The starting design was a nanobody of 121 residues, set against a bacterial YdeI/OmpD-associated family protein, or possibly one domain of it.

Target: KSGAKVELKKTEEYEMPVELQEQLDQNSNLKEAFYNLTPGRQRQYIYYISQAKRPATRVSRIEKYIDHILDGKGLNDE

Starting nanobody: QVQLVESGGGLVQAGGSLRLSCTASGYPLSNLINAWYRQAPGKERELVAAIHISGRISYADSVKGRFTISRDNTKNTVSLQMDSLKPEDTAVYYCNAIKLPAGRGGFEDFWGQGTQVTVSS

In silico complex, binder last:
């Protein structure tokens, strides 16, 4: 009964996507805001961005949530 | 604006080699994420290799050990050395470059027109 949970557990171990790291390295306000998020919220963004296989899609996902991150919000916050 | 021009495609026998080149104008490739994609008839376009702003490189599993991506910042060129070519490598190969969002500017995605690679048995 843990097949789907095995995939979720693997997802929790995703490394920082290179595209996210590069964006944070170029935007110090975003970097500060990202690391001020709770560890759980940081992992949610990392997982969401990492699910995309293509660099362009990963960058697009980062762009979509730049303002959320700057506002201290998690992926699912309004 | 950024323009990408591919060259180096052609017809080659299985086991052979080709080197693709992509030259950019209008912006330094060193500030962009660079990639090669390919699309065979009837298939989705797939990522083959990427070289990131930091220099980190990644490859599709199907080409690891056979293809090598490199970037020459002096010539503003990204290249794909393709060795040990197989008929399943036959596709149109596209150069891609991605500009990260900066300030109020959004992400930008640039594509070349593609170059045909045909690998015969």
């Amino acid at each position: 009964k843990s097949g789907a949970k095995v995939e979720l557990k693997k997802t929790e171990e995703y490394e920082m996507p290179v595209e996210l790291q590069e964006q944070l390295d170029q935007n110090s306000n975003l970097k500060e805001a990202f690391y001020n998020l709770t560890p759980g919220r940081q992992r949610q963004y990392i997982y969401y961005i990492s699910q995309a296989k293509r660099p362009a899609t990963r960058v697009s996902r980062i762009e979509k949530y730049i303002d959320h991150i700057l506002d201290g919000k998690g992926l699912n916050d309004e | 604006q950024v323009q990408l021009v591919e060259s180096g495609g052609g017809l080659v026998q299985a086991g052979g080699s080709l080197r693709l080149s992509c030259t950019a104008s209008g912006y330094p490739l060193s500030n962009l994420i660079n990639a090669w994609y390919r699309q065979a008839p009837g298939k989705e376009r797939e990522l083959v290799a990427a070289i990131h702003i930091s220099g980190r490189i990644s490859y599709a599993d199907s080409v690891k050990g056979r293809f090598t991506i490199s970037r020459d910042n002096t010539k503003n060129t990204v290249s794909l050395q393709m060795d040990s070519l197989k008929p399943e490598d036959t596709a149109v190969y596209y150069c891609n470059a991605i500009k990260l969002p900066a300030g109020r500017g959004g992400f930008e995605d640039f594509w070349g027109q593609g170059t045909q690679v045909t690998v015969s048995s």

Numbering runs sequentially along each chain and follows no antibody scheme. All structures and effects on binding were computed, and none was measured.

The nanobody sat on a largely helical surface. Its CDR2 loop met target V18, E19 and E22, while CDR3 lay across target Q23 and the helix running from P55 to I66. Framework residues Y37, R45 and L47 met target R54 and P55.

The first design changed I to H at position 98 and F to I at position 107, which left the starting nanobody the far better predicted binder. Both original CDR3 residues had covered target A56 and V59, and the variant could not be placed reliably. Either added polarity or a smaller side chain might have spoiled that nonpolar contact.

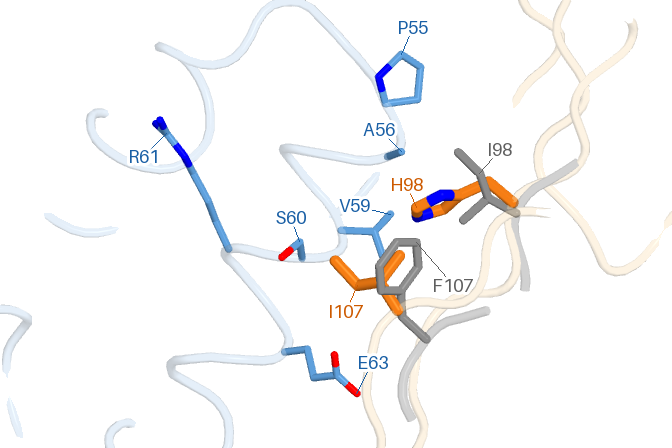
I to H at position 98 and F to I at position 107, overlaid on the earlier pose near target P55, A56, V59 and S60, with old side chains gray, new ones orange and target residues blue. Throughout, dashed lines are the polar contacts of just the one model drawn; a bond that most other predictions lack is treated as absent in the text.

When F to L at position 107 was introduced alone, the modelled complex was far weaker, with no dependable pose. The ring had rested against target A56, V59 and S60. Leucine is also hydrophobic, so reach or shape probably mattered too.

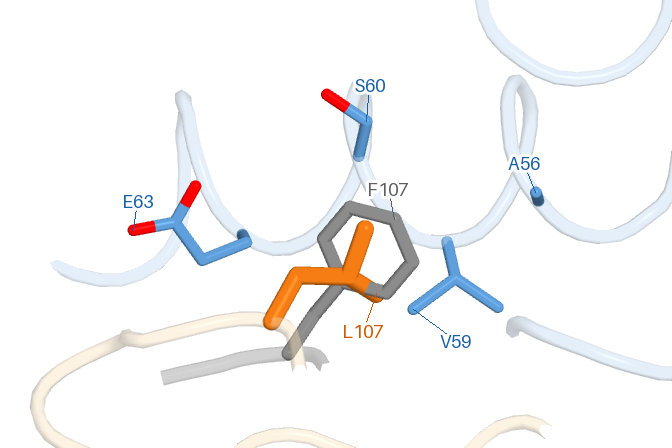
F to L at position 107, beside target A56, V59, S60 and E63.

Next came I to L at position 53 with G to Q at position 106, which greatly worsened predicted binding. Nanobody I53 had touched target E22 and hydrogen-bonded to it through the backbone, while G106 only grazed target E63. The new pose was uncertain, and neither edit could be singled out.

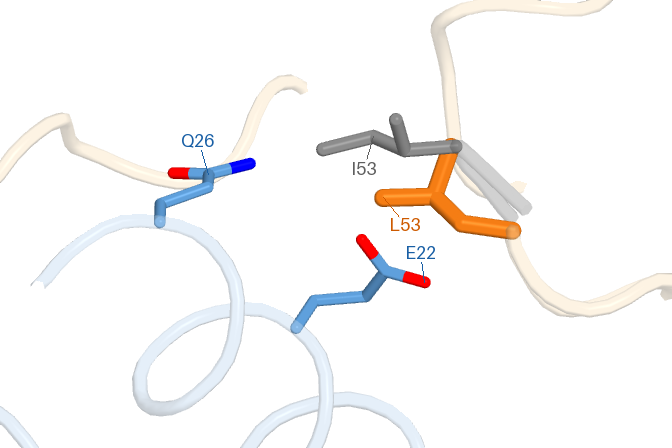
I to L at position 53, near target E22 and Q26.

Following A to L at position 50 and L to R at position 100, computed binding fell sharply and no clear pose emerged. Nanobody A50 had just reached target P55, and L100 had lain among target E22, Q23 and V59. Extra bulk at the first site or a charge at the second could have been responsible.

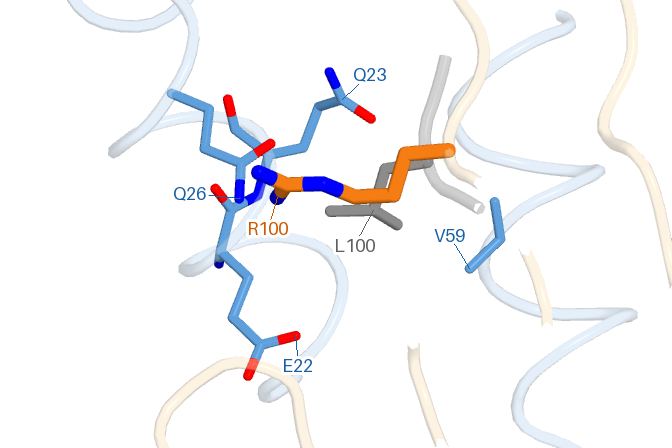
L to R at position 100, overlaid on the earlier pose by target E22, Q23 and V59.

With I to L at position 98 alone, the starting design remained much the better predicted binder. Isoleucine had fitted against target P55, A56 and V59, whereas its isomer gave no trustworthy pose. This suggested that the patch was sensitive to where the side chain branched.

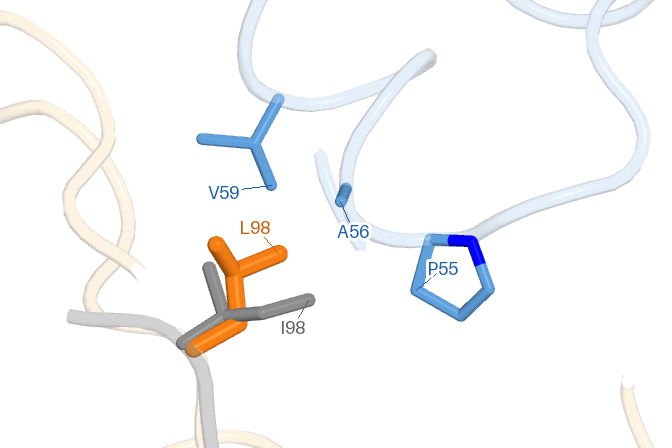
I to L at position 98, overlaid on the earlier pose by target P55, A56 and V59.

When A to P at position 50 and I to M at position 53 were introduced, the predicted complex was much weaker and its geometry unresolved. Proline restricts the backbone and removes an amide hydrogen, so it may have distorted CDR2. Losing isoleucine beside target E22 was another possible cause.

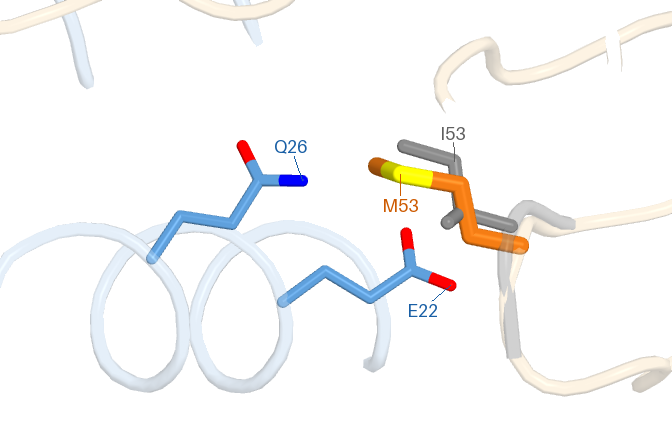
I to M at position 53, near target E22 and Q26.

The pairing of H to W at position 52 with F to V at position 107 made computed binding far worse. Nanobody H52 had touched target V18, E19 and E22 and hydrogen-bonded to E19. Tryptophan might have crowded that site, or valine underfilled the other, but no firm pose was available to tell.

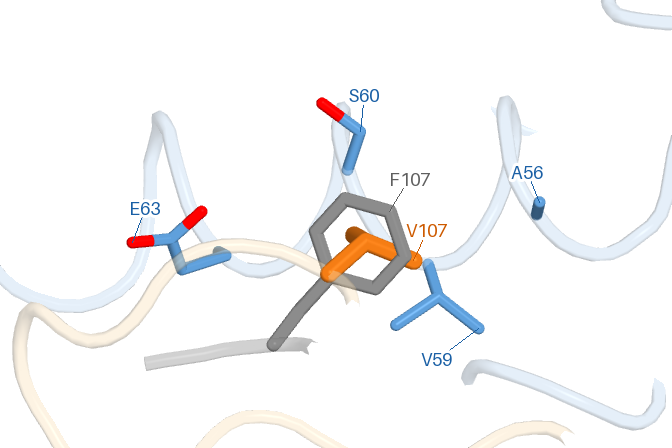
F to V at position 107, beside target A56, V59, S60 and E63.

After L to G at position 100, predicted binding was greatly reduced, and the nanobody had no settled placement. Glycine removed the side chain between target E22, Q23 and V59, probably leaving a gap and a more flexible loop.

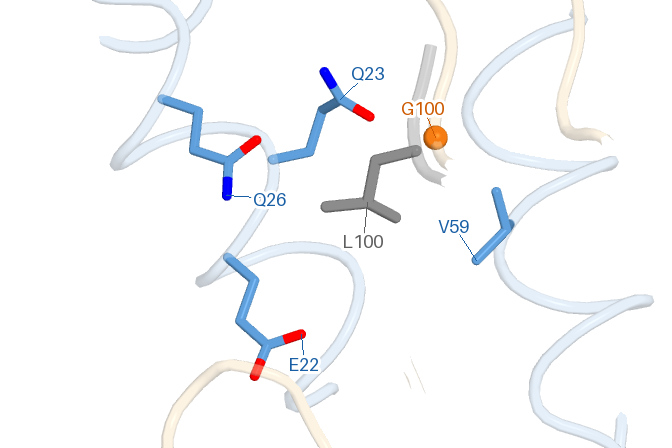
L to G at position 100, overlaid on the earlier pose by target E22, Q23 and V59.

A design with G to Y at position 106 was predicted to fall far short of the starting one. Glycine had made little contact with target E63, and the tyrosine's position was uncertain. A broad ring may have been hard to accommodate there.

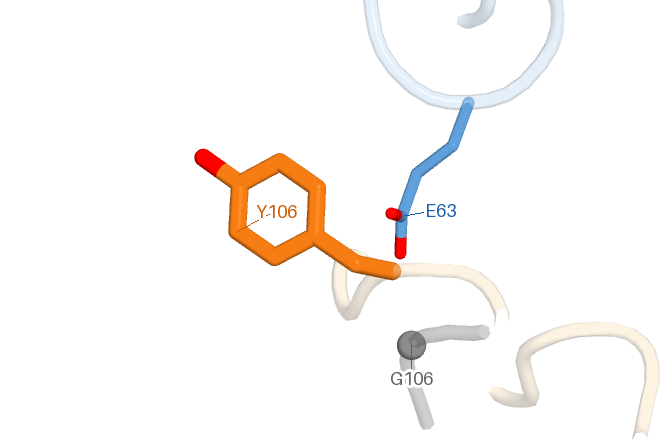
G to Y at position 106, overlaid on the earlier pose by target E63.

When I to R at position 33 was introduced in CDR1, the modelled complex was far weaker and lacked a reliable pose. Isoleucine had lightly touched target E19, E22, P55 and V59. Despite the nearby acids, a long charged side chain probably fitted poorly in this partly nonpolar space.

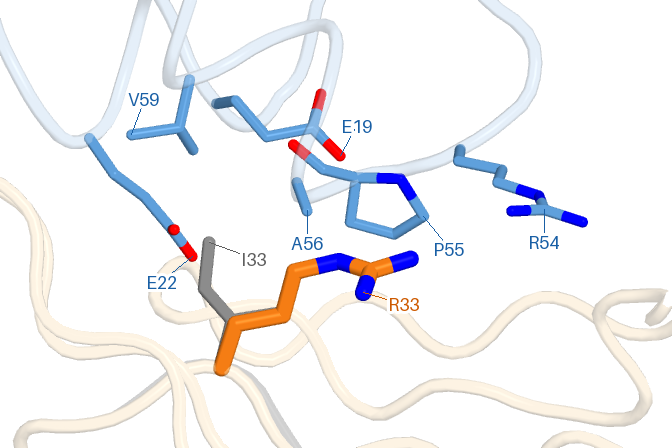
I to R at position 33, overlaid on the earlier pose by target E19, E22, P55 and V59.

Then came F to T at position 107, which severely worsened predicted binding and left the pose in doubt. Short, polar threonine presumably could not cover target A56, V59 and S60 as the ring had.

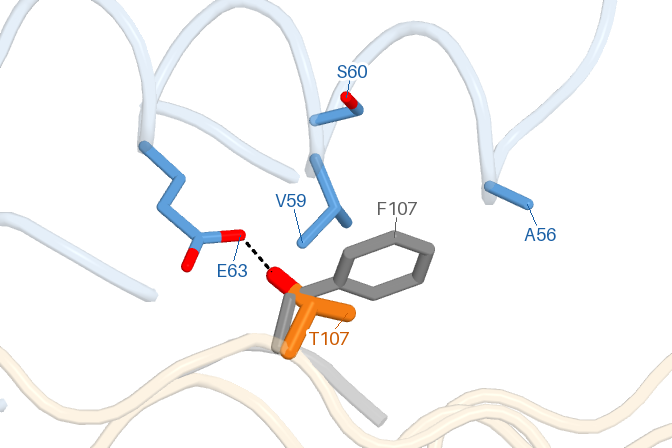
F to T at position 107, beside target A56, V59, S60 and E63.

Following F to E at position 107, computed binding dropped steeply, with no credible pose. Glutamate would have brought negative charge onto a mostly nonpolar patch and close to target E63, both likely penalties.

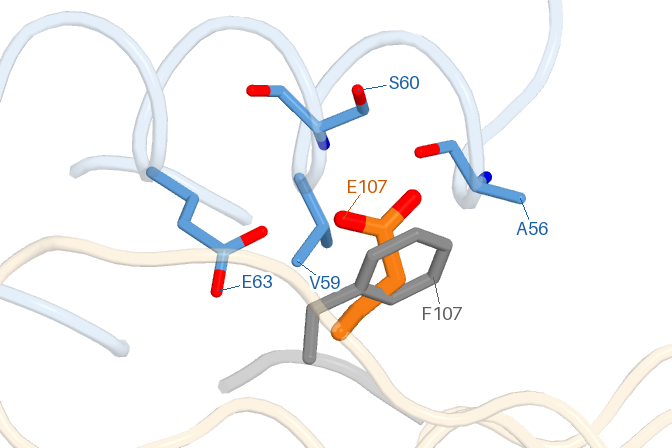
F to E at position 107, overlaid on the earlier pose by target A56, V59, S60 and E63.

Against L to M at position 100 with P to S at position 101, the starting design was by far the better predicted binder. Nanobody P101 had touched target Q23, V59, E63 and I66, with a backbone hydrogen bond to Q23. The variant found no clear placement. Serine may have cost rigidity and contact, though methionine could also have contributed.

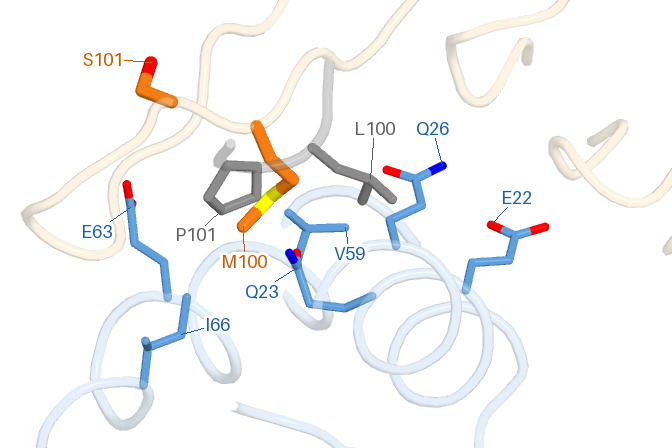
L to M at position 100 and P to S at position 101, overlaid on the earlier pose by target Q23, V59, E63 and I66.

When D to E at position 109 was introduced, the predicted complex was tighter. The edit kept the charge and lengthened this CDR3 side chain by one carbon. Both versions only brushed target A56, so the contacts did not explain the gain. This became the best design so far, and E109 was carried forward.

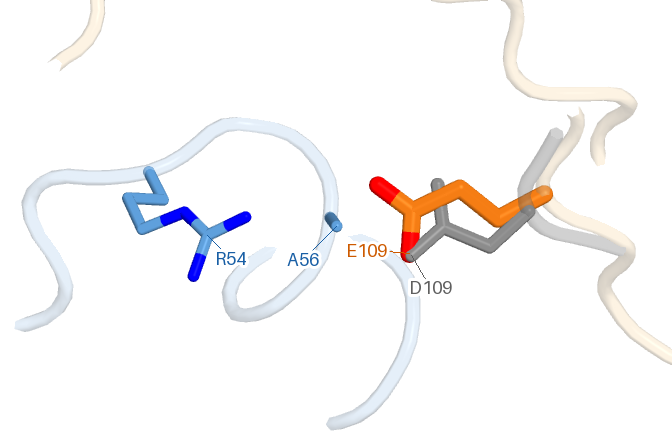
D to E at position 109, near target R54 and A56.

On that background, R to Y at position 56 with F to V at position 107 greatly worsened predicted binding. Tyrosine kept arginine's contact with target V18, but valine lost target A56 and the backbone hydrogen bond to E63. Nanobody H52 lost its bond to target E19, and P101 lost its bond to target Q23 and its contact with I66. A new salt bridge from nanobody R104 to target D67 apparently could not compensate.

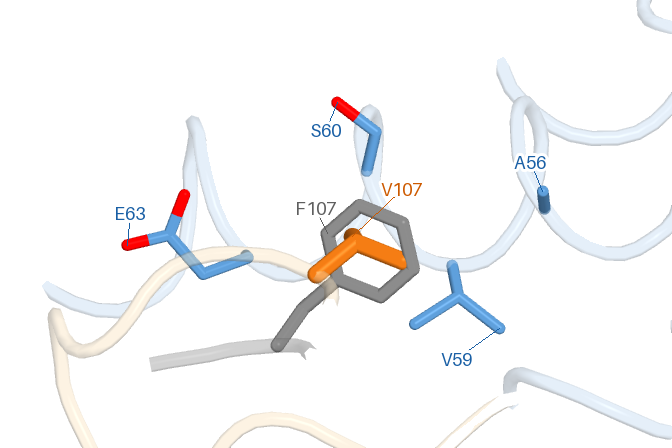
F to V at position 107, beside target A56, V59, S60 and E63.

Following G to R at position 106 and F to M at position 107, computed binding was enhanced. Arginine lay against target E63 and formed a salt bridge, where glycine had hardly reached. Methionine, long and nonpolar, kept the ring's contacts with target A56, V59 and S60 and the backbone bond to E63. Nanobody R104 also paired with target D67. Charge pairing plausibly helped, though neither edit was tested alone. Both joined E109 in the best design so far.

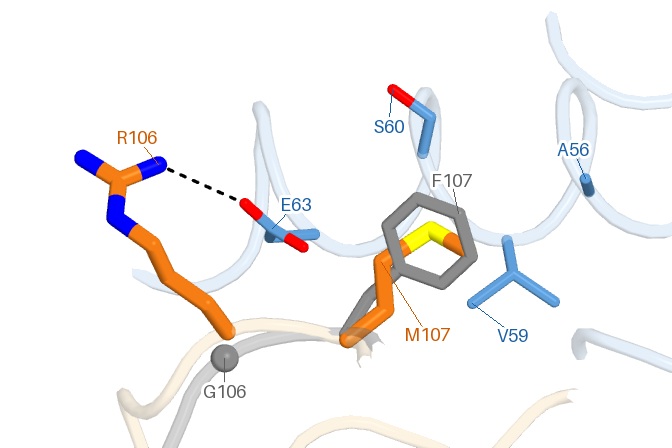
G to R at position 106 and F to M at position 107, beside target A56, V59, S60 and E63.

With L to Q at position 100, the best design so far remained a much better predicted binder. Glutamine made hydrogen bonds to target E22 and Q23 and still touched V59, but lost leucine's close fit against E22. Polar groups must shed water to form such bonds, which may have been a poor trade for hydrophobic contact.

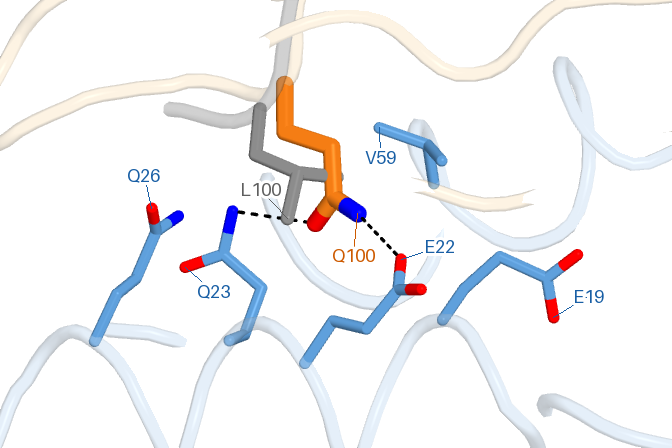
L to Q at position 100, among target E22, Q23 and V59.

When H to L at position 52 was introduced, the modelled complex was far weaker and its pose uncertain. Leucine could not supply histidine's hydrogen bond to target E19, and probably suited the acidic surroundings poorly.

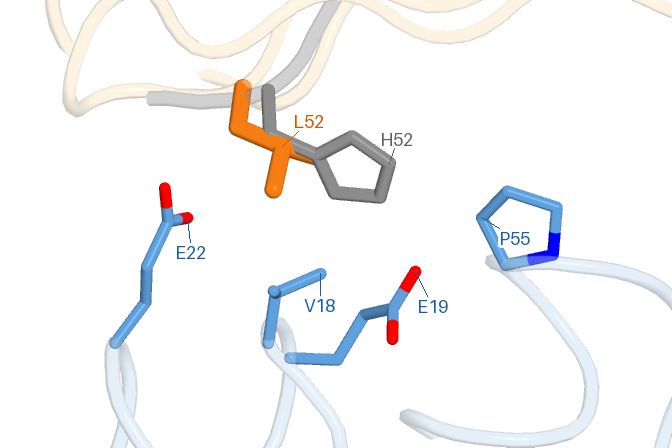
H to L at position 52, near target V18, E19 and E22.

The combination of L to D at position 100 and R to N at position 106 greatly worsened predicted binding, leaving no convincing pose. Aspartate would have placed an acid beside target E22, and asparagine lacked the charge to pair with target E63. Either could have contributed.

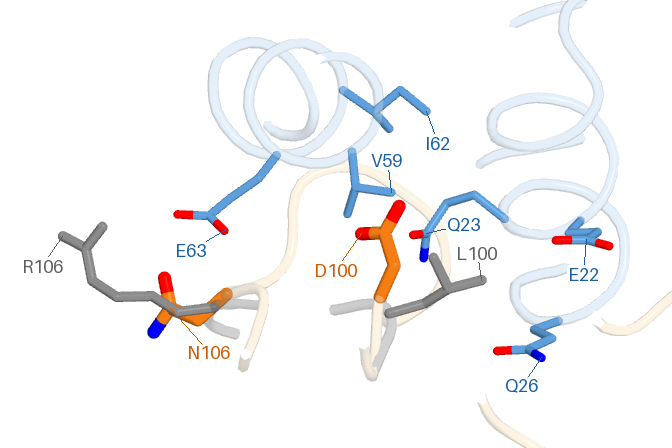
L to D at position 100 and R to N at position 106, overlaid on the earlier pose by target E22, Q23, V59 and E63.

The best design overall carried R106, M107 and E109. It was predicted to bind far better than the start, with moderate confidence in its interface.

Final nanobody: QVQLVESGGGLVQAGGSLRLSCTASGYPLSNLINAWYRQAPGKERELVAAIHISGRISYADSVKGRFTISRDNTKNTVSLQMDSLKPEDTAVYYCNAIKLPAGRGRMEEFWGQGTQVTVSS

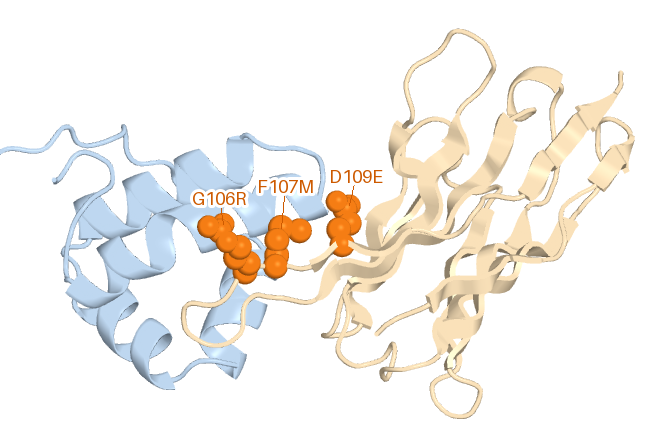
The whole final complex, with the target pale blue, the nanobody pale orange and the changed side chains as orange spheres.

The predictions favored a closely fitted nonpolar core over target P55, A56 and V59. On the nanobody, that meant isoleucine at 98, leucine at 100 and a long hydrophobic side chain at 107, either phenylalanine or, alongside R106, methionine. P101 extended the contact to target I66. Around this core, the favored design met the target's acids with hydrogen bonds and positive charge: H52 at E19, I53's backbone and S54 at E22, R106 at E63 and R104 at D67. Glutamate was preferred at nanobody position 109, for no evident reason.

The predictions argued against short or polar replacements in the core, leucine at 52, arginine at 33 and tyrosine at 106. Even leucine at 98 or 107 fared badly, suggesting that this target asked for the right shape as well as hydrophobicity.